Shaping a minibinder against a clostridial histidine phosphatase

An aspartate stands out on one helix of our target, within reach of two different helices of the binder. The target is a histidine phosphatase family protein from Clostridium, possibly a single domain of it, and the binder is an 86-residue minibinder with three helices. All structures and binding effects here are computed predictions, and none is an experimental finding.

The target sequence: MSIFLLRHGQTDWNLIDRCQGHTDIPLNETGKKMIEQVAVIFKRDVGKIDYIVSSPLSRAHESALIFSNSLGYKGEIIINELFIERCFGLAEGLLHDEIILKFPNLDIPEMEPETDVFSRAMEGLNHYNSIYSDVNILIVTHGGVLKTLVDNQTTYGEEDMNLVHAVPGGIFKMDLQNGEYQIKEIK

The starting binder: MSEEEREVLRLARQILKYVNIVFPEVDLEMFREKIKAVRKYKRRLRRAERRGSEPAYSREELREIAEILREFLEEVREFAIAEAEQ

The predicted pose of the binder on its target:
């Protein structure tokens, strides 16, 4: 089984470094075109996807729809709340500079603990790994989810140290076996 | 998990908050090797806990790591505040 993770395309809040979290900001036009282009590259280099799973937020779901159409995917898109973005509580809607100045230790009220984000993402990934074999699955999710998966890799190569950014439209491959995994960016 | 292990994880998480929340799309080249080390410490502690294996680090090593991480956290905080005030 091959697990692929896609960070949704660009939104206008990405452009200005405004924290999104559970706030449902849609893709911008650049973001839509970005996903179309990434899907073409993916089809060329990987081929087909057997299942597409998406976070419920519109920026992720629309990215999944665009990716699906570009691949000629015929299945339904599975919505799974376990892959929703990290809740950033009172930081949502603030610019990153405002967050730094308002919360100097980044003790942000109502922010979801990173460990909870990791645990729910792994619950979803382990579930699919347990019920499917020899398939390619695409999970469309968010920077906060990807960053905690990268930060908590159980197997680690030197090239993986550069995965700190998880930019919009980035695609990653996860090798997951018995709860242990490695993630690498695939262009 | 020991108190020393919890402190190292706490410091690592604090550092990664700055990296991942307020600098998510910025390559902090000046901090790259230190950020790699933070991720390595966190990964090794989590793997040992998950597997129930021998501790990843001795008690003395954990105290040394914690001091390194306290210094780095202050460095990252000062950088973040300076950037935000520009």
């Amino acid at each position: 089984m091959s697990i692929f993770l896609l960070r949704h395309g660009q939104t206008d809040w990405n452009l200005i470094d405004r924290c999104q979290g559970h706030t449902d900001i849609p893709l911008n036009e650049t973001g839509k075109k970005m996903i179309e282009q990434v899907a073409v590259i993916f089809k060329r280099d990987v081929g087909k996807i057997d299942y597409i799973v998406s976070s419920p937020l519109s920026r992720a779901h629309e990215s999944a729809l665009i990716f699906s159409n570009s691949l000629g995917y015929k299945g339904e898109i599975i919505i799974n709340e376990l892959f929703i973005e990290r809740c950033f509580g009172l930081a949502e809607g603030l610019l990153h500079d405002e967050i730094i100045l308002k919360f100097p230790n980044l003790d942000i009220p109502e922010m979801e603990p990173e460990t909870d984000v990791f645990s729910r993402a792994m619950e979803g990934l382990n579930h699919y790994n347990s019920i499917y074999s020899d398939v390619n699955i695409l999970i469309v999710t968010h920077g906060g989810v990807l960053k905690t998966l990268v930060d908590n890799q159980t197997t680690y190569g030197e090239e993986d140290m550069n995965l700190v950014h998880a930019v919009p439209g980035g695609i990653f491959k996860m090798d997951l076996q018995n709860g242990e995994y490695q993630i690498k960016e695939i262009k | 998990m020991s108190e020393e292990e919890r402190e190292v994880l706490r410091l690592a998480r604090q550092i990664l908050k700055y990296v991942n929340i307020v600098f998510p799309e910025v390559d902090l080249e000046m901090f790259r090797e230190k950020i790699k080390a933070v991720r390595k410490y966190k990964r090794r502690l989590r793997r040992a806990e998950r597997r129930g294996s021998e501790p990843a680090y001795s008690r003395e090593e954990l105290r040394e790591i914690a001091e390194i991480l306290r210094e780095f956290l202050e460095e990252v905080r000062e950088f973040a505040i300076a950037e935000a005030e520009q």

That aspartate is Asp151. The binder's first helix meets it and also lies against the target's Phe88, His96, Ile99 and the loop around Leu106. The second helix runs along target residues 151 to 164, and the third rests near the target's Ile100 and Leu101. Each step mutates the best binder so far, called the parent, and is judged against it.

Step 1 changes isoleucine 21 to glutamine and valine 22 to tryptophan. In the first helix, Ile21 packs against the target's Phe88 and Met111, Val22 against its His96, Ile99, Ile100 and Leu106, and both backbones hydrogen-bond to His96. Given these mutations, the binder is predicted to bind much worse. No reliable bound structure emerges. A polar amide may suit this greasy patch poorly, or the indole may be too large.

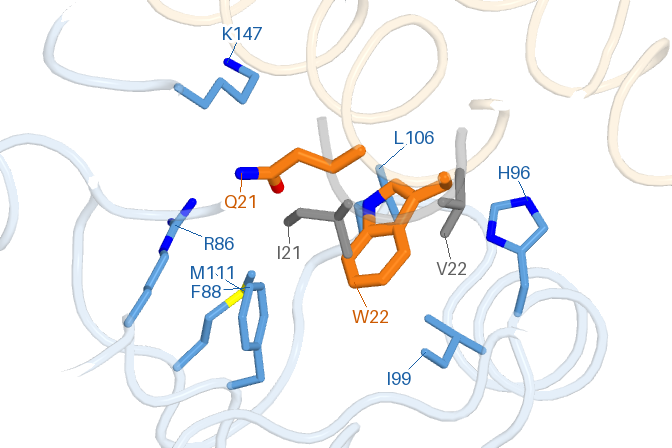
Isoleucine 21 to glutamine and valine 22 to tryptophan near the target's Phe88, His96 and Met111, with old side chains gray, new ones orange and target residues blue. Only one of the repeated predictions is pictured each time, with dashes for its possible hydrogen bonds; the description keeps to bonds found in a majority of the models.

Step 2 changes leucine 28 to lysine and alanine 37 to glutamate, at second-helix positions with no lasting target contact. As far as predicted binding goes, the pair is beneficial, and it becomes the parent. Glu37 still touches nothing consistently, and Lys28 sits near the target's Lys147, a like charge, so neither explains the gain directly. Elsewhere, the binder's Tyr18 gains packing on the target's Ile100 and Asn105 while other contacts lapse, suggesting a small shift in fit.

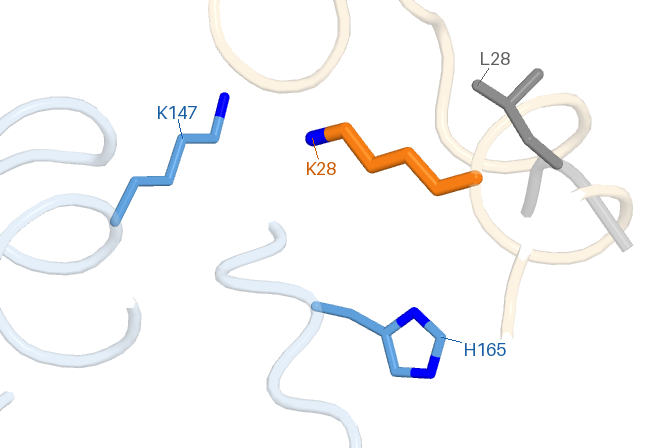
Leucine 28 to lysine, with the target's Lys147 and His165.

Step 3 changes arginine 46 to leucine, where the second helix packs against the target's Asn152. After this mutation, the binder is predicted to hold on more tightly than the parent, and Leu46 is carried forward. Leucine keeps the same contact, and the binder's Arg13 gains a salt bridge to the target's Glu114. Position 46 probably needs only a nonpolar surface, which leucine supplies without a long, flexible, charged chain.

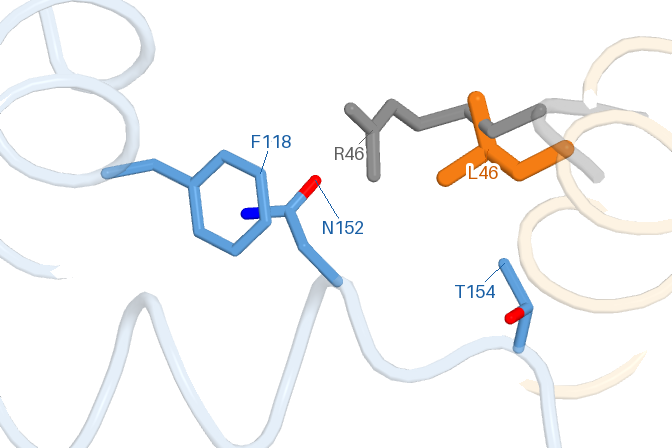
Arginine 46 to leucine, with the target's Phe118, Asn152 and Thr154.

Step 4 changes glutamate 25 to lysine, glutamate 37 to alanine and glutamate 85 to leucine. Glu25 grazes the target's Val164, Glu85 grazes its Leu101, and Glu37 has no regular partner. In the model, the set seems to hurt binding badly. Lys25 forms a salt bridge with the target's Asp97 and Leu85 packs on Leu101, but the binder's Ile21 and Val22 lose their packing on the target's Phe88, Met111 and Ile99. The new contacts apparently cannot repay that loss.

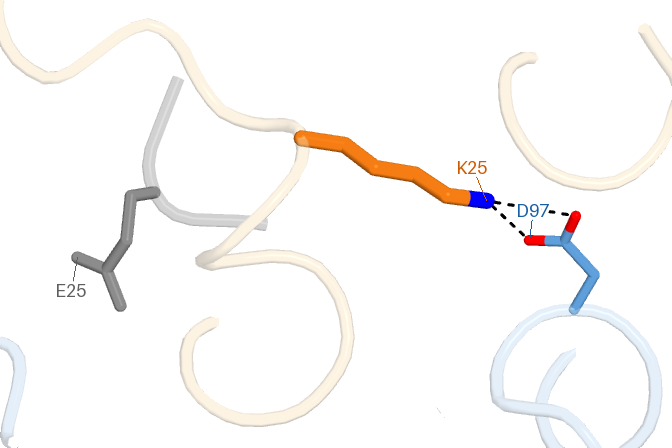
Glutamate 25 to lysine beside the target's Asp97, with the old binder laid onto the new pose.

Step 5 changes isoleucine 21 to glutamate and isoleucine 81 to methionine. Ile21 lies against the target's Phe88 and Met111, and Ile81, in the third helix, against its Pro104. With this pair, the binder is expected to bind far worse. The complex cannot be modelled with confidence. Burying a carboxylate is costly, so position 21 is the natural suspect, although neither polar replacement there is tested alone.

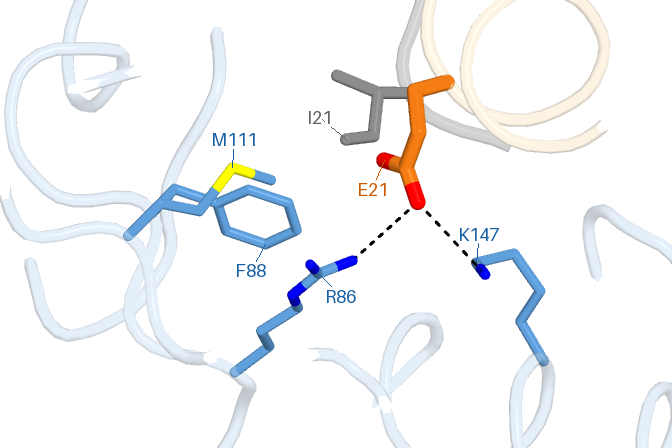
Isoleucine 21 to glutamate among the target's Arg86, Phe88, Met111 and Lys147.

Step 6 changes valine 22 to proline, lysine 28 to leucine and arginine 39 to lysine. Val22 packs on the target's Ile99, Lys28 is near its Lys147, and Arg39 forms a salt bridge with its Asp151. For predicted binding, the combination is severely detrimental. No dependable pose is found. Proline lacks the backbone hydrogen a helix uses and may distort this contact region, but the other mutations could share the blame.

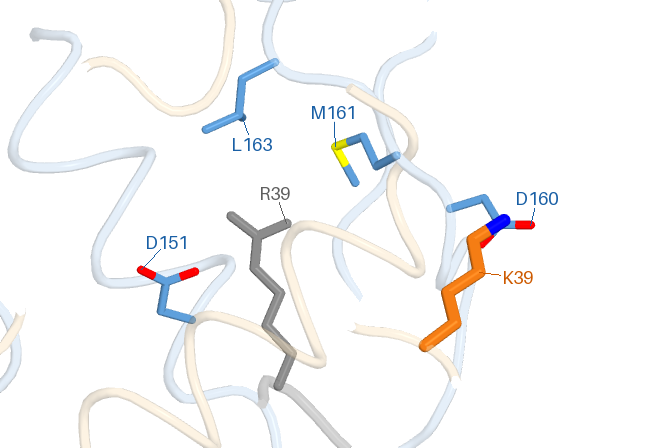
Arginine 39 to lysine near the target's Asp151 and Met161, with the variant laid onto the earlier design's pose.

Step 7 changes lysine 17 to arginine and tyrosine 18 to asparagine. These first-helix residues hydrogen-bond to the target backbone at Leu106 and Pro104, respectively. Lys17 also packs on the target's Leu106 and Met111, and Tyr18 on its Ile100, Asn105 and Leu106. Afterward, the binder is expected to hold on far more loosely than the parent. Its placement becomes uncertain. Asparagine has neither the reach nor the broad face of tyrosine, which plausibly matters more than exchanging one positive residue for another.

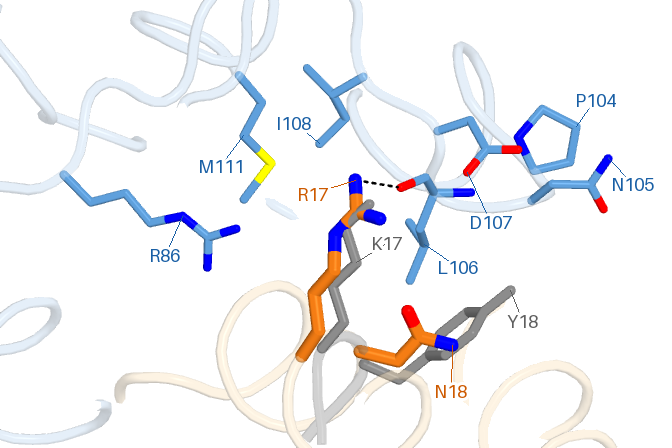
Lysine 17 to arginine and tyrosine 18 to asparagine beside the target's Pro104, Asn105, Leu106 and Met111.

Step 8 changes arginine 13 to leucine and arginine 32 to tyrosine. Arg13 pairs with the target's Glu114, while Arg32 only brushes its Asn162. In the prediction, these mutations seem to hurt binding greatly. Tyr32 packs on Asn162, but Leu13 hardly reaches Glu114. The binder's Lys42 takes over that salt bridge and gives up its hydrogen bond to the target's Asp151 backbone. This rearrangement may contribute, but it does not clearly explain so large a loss.

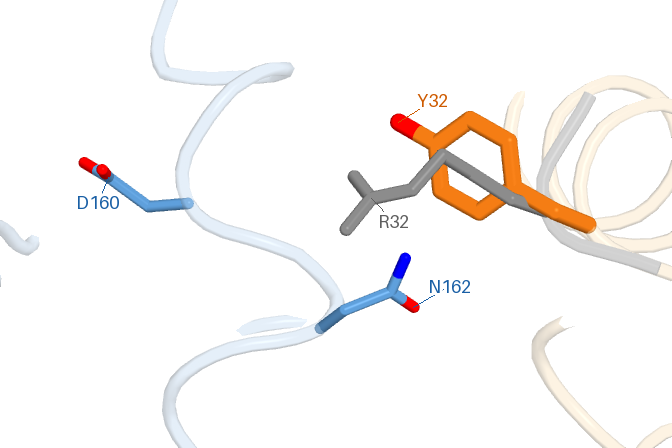
Arginine 32 to tyrosine, with the target's Asp160 and Asn162.

Step 9 changes arginine 43 to glycine, at a second-helix position that packs on the target's Thr154 and Tyr156. Given glycine, the binder is predicted to bind about as well as before, and the parent stays. Gly43 makes only glancing contact, and the bridge from the binder's Arg13 to the target's Glu114 disappears. Meanwhile the binder's Lys36 and Ile81 gain packing on the target's Asn162 and Ile100. In this parent, the lost contacts appear modest or replaceable.

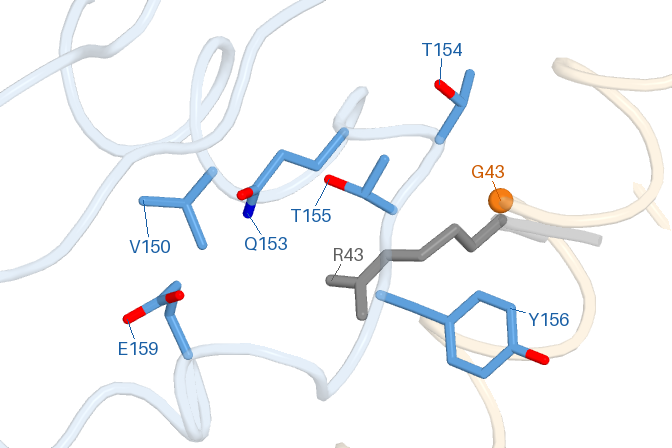
Arginine 43 to glycine, with the target's Gln153, Thr154 and Tyr156.

Step 10 changes alanine 84 to asparagine, where the third helix rests on the target's Asp97 and Leu101. As far as computed binding goes, this is strongly detrimental. Asn84 keeps Asp97 but loses Leu101, and the binder's Lys17 and Ile81 come away from the target's Met111 and Pro104. A larger, polar side chain probably keeps the helix from seating closely.

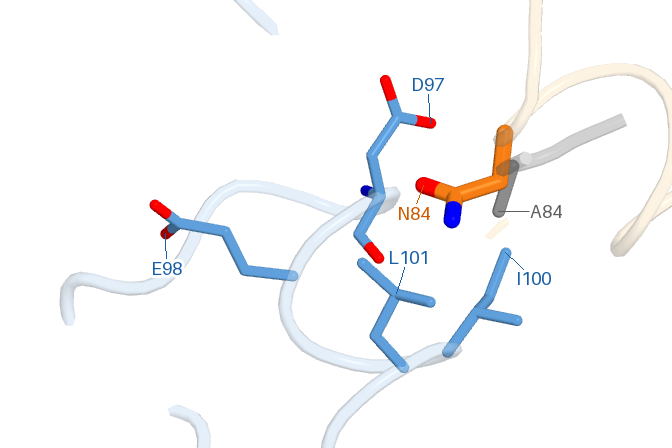
Alanine 84 to asparagine among the target's Asp97, Ile100 and Leu101.

Step 11 changes glutamate 85 to methionine, next door, where the glutamate just grazes the target's Leu101. The mutated binder is predicted to hold on more loosely than the parent. Methionine makes no better contact with Leu101. The binder's Arg13 loses its salt bridge, but that also happens in step 9 without a net cost, so the contacts leave this result unexplained.

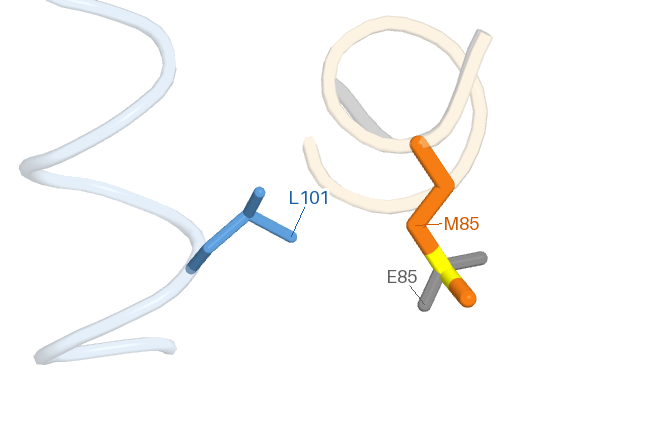
Glutamate 85 to methionine beside the target's Leu101.

Step 12 changes arginine 32 to glycine, arginine 44 to isoleucine and arginine 47 to leucine, all in the second helix. Arg32 brushes the target's Asn162, Arg47 brushes its Thr154 and Tyr156, and Arg44 has no stable contact. The trio seems to hurt modelled binding. Leu47 packs on Thr154, while Gly32 and Ile44 engage nothing consistently. Glycine may loosen the helix, and removing so much positive charge may weaken attraction to this acidic target.

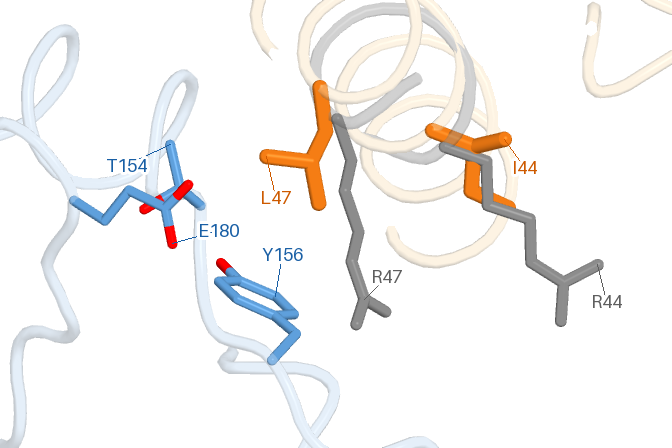
Arginine 44 to isoleucine and arginine 47 to leucine, with the target's Thr154, Tyr156 and Glu180.

Step 13 changes lysine 17 to alanine and lysine 28 to glutamate. Lys17 engages the target's Leu106 and Met111, and Lys28 lies near its Lys147. Given both, the binder is predicted to bind worse. Glu28 removes the like-charge pairing and hydrogen-bonds to the target's His165, but Ala17 scarcely touches Leu106, and the binder's Gln14 loses its bond to the target's Asn105 backbone. The loss of contacts with that loop plausibly outweighs any gain.

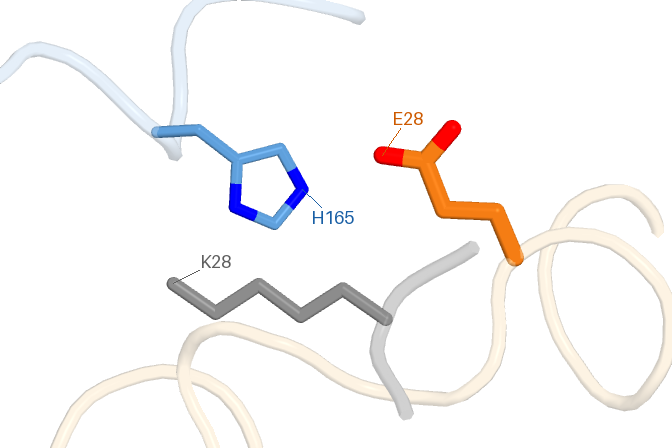
Lysine 28 to glutamate beside the target's His165, with the old binder laid onto the new pose.

Step 14 changes glutamine 14 to lysine, arginine 39 to leucine and lysine 40 to arginine. Gln14 hydrogen-bonds to the target's Asn105 backbone, Arg39 pairs with its Asp151, and Lys40 has no steady partner. For predicted binding, the set is beneficial, and all three mutations enter the parent. Lys14 keeps the backbone bond and adds a salt bridge to the target's Asp107. Arg40 pairs with the target's Glu158 and packs on its Met161. Leu39 packs on Asp151, and the binder's Arg43 now bonds to the target backbone at Val150 and Asp151. The new pairings may more than replace the old salt bridge, though no single mutation can take the credit.

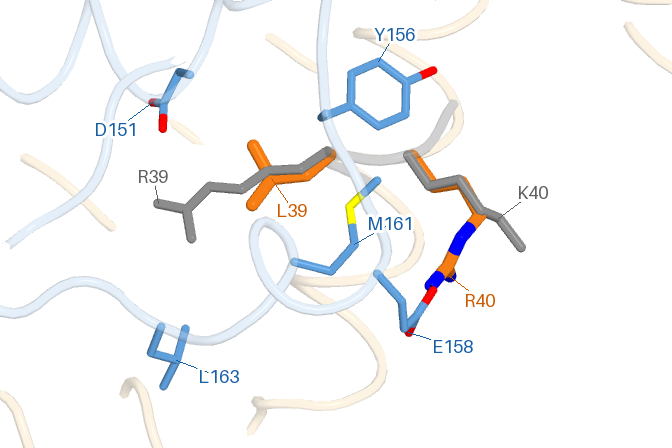
Arginine 39 to leucine and lysine 40 to arginine, with the target's Asp151, Glu158 and Met161.

Step 15 changes glutamate 25 to proline, glutamate 37 to alanine and alanine 80 to leucine. In this parent, Glu25 hydrogen-bonds to the target's His165, Ala80 packs on its Ile100, and Glu37 stays free. After these mutations, the binder is expected to hold on more loosely. Pro25 loses the hydrogen bond, Ala37 touches nothing, and Leu80 still meets only Ile100. The lost bond or strain from proline could be responsible.

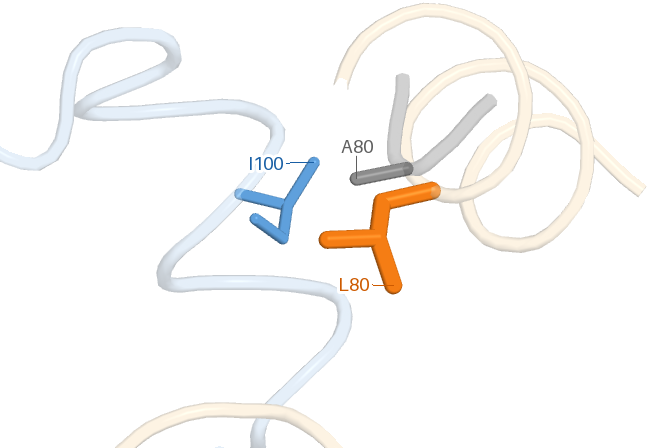
Alanine 80 to leucine beside the target's Ile100.

Step 16 changes arginine 43 to isoleucine and arginine 51 to lysine. Arg43 now bonds to the target backbone at Val150, Asp151 and Asp160 and packs on its Gln153, Tyr156 and Met161. Arg51 forms a salt bridge with the target's Glu180. In the model, the pair seems to hurt binding severely. Both new residues make only faint contact, and the binder's Arg40 loses the target's Glu158. Why might position 43 matter here when glycine is tolerated in step 9? Its hydrogen-bond network appears only with step 14, so there is more to lose, although the change at 51 may also be costly.

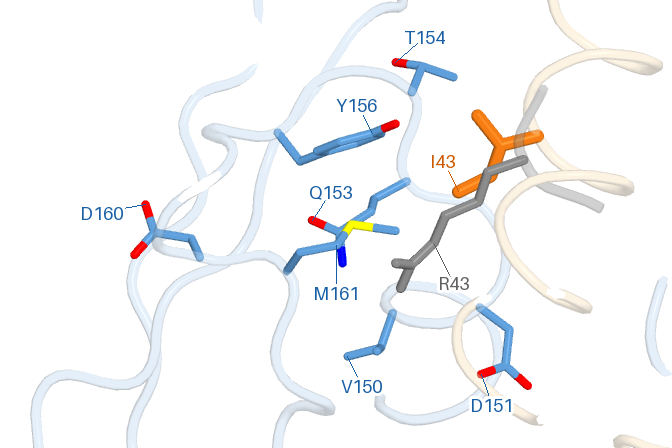
Arginine 43 to isoleucine among the target's Val150, Asp151, Tyr156 and Asp160.

Step 17 changes arginine 47 to isoleucine and alanine 84 to histidine. Arg47 now packs on and hydrogen-bonds to the target's Thr154 and Tyr156, and Ala84 rests on its Asp97 and Leu101. With these mutations, the binder is expected to bind far worse. His84 adds a hydrogen bond to Asp97 and packing on the target's Ile100, but Ile47 keeps only its packing on Thr154, and the binder's Arg40 and Arg43 lose bonds too. Both the missing arginine and crowding at 84, as suspected for asparagine, may contribute.

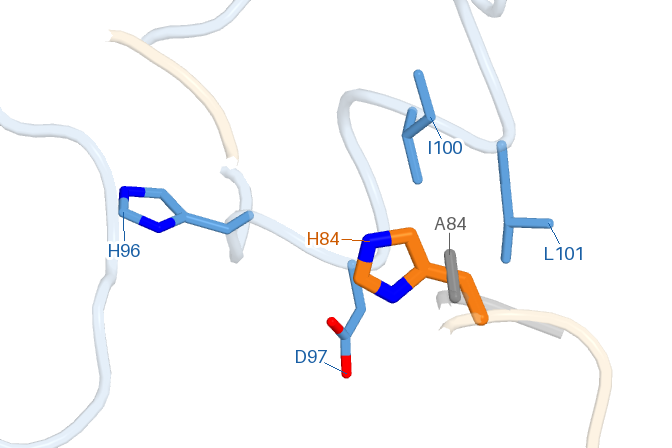
Alanine 84 to histidine among the target's His96, Asp97, Ile100 and Leu101.

The best design is the one made in step 14. It carries Lys14, Lys28, Glu37, Leu39, Arg40 and Leu46, has a confidently modelled interface, and is predicted to bind far better than the start.

Its sequence: MSEEEREVLRLARKILKYVNIVFPEVDKEMFREKIKEVLRYKRRLLRAERRGSEPAYSREELREIAEILREFLEEVREFAIAEAEQ

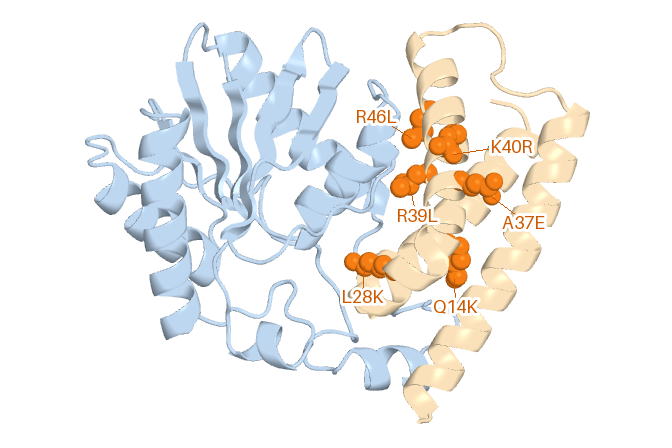
The whole final complex, with the target pale blue, the binder pale orange and side chains that differ from the start as orange spheres.

What does this target want? On the binder's first helix, the predictions favor nonpolar Ile21 and Val22 against the target's Phe88, Met111 and Ile99, with Tyr18 and Lys17 gripping the target loop from Pro104 to Leu106. They favor long, positive side chains at binder positions 13, 14, 40 and 51, facing the target's Glu114, Asp107, Glu158 and Glu180. On the second helix, they favor arginines at 43 and 47 that reach the target backbone, and leucines at 39 and 46 against its Asp151 and Asn152. On the third, they favor a small alanine at 84 and keeping glutamate at 85.

The predictions argue against polar residues at binder position 21, bulk at 22 or 84, proline at 22 or 25, and trading a well-connected arginine for a shorter hydrophobic residue. Only positions 43, 46, 84 and 85 are tested singly, so the remaining preferences are inferences from combined mutations and modelled contacts.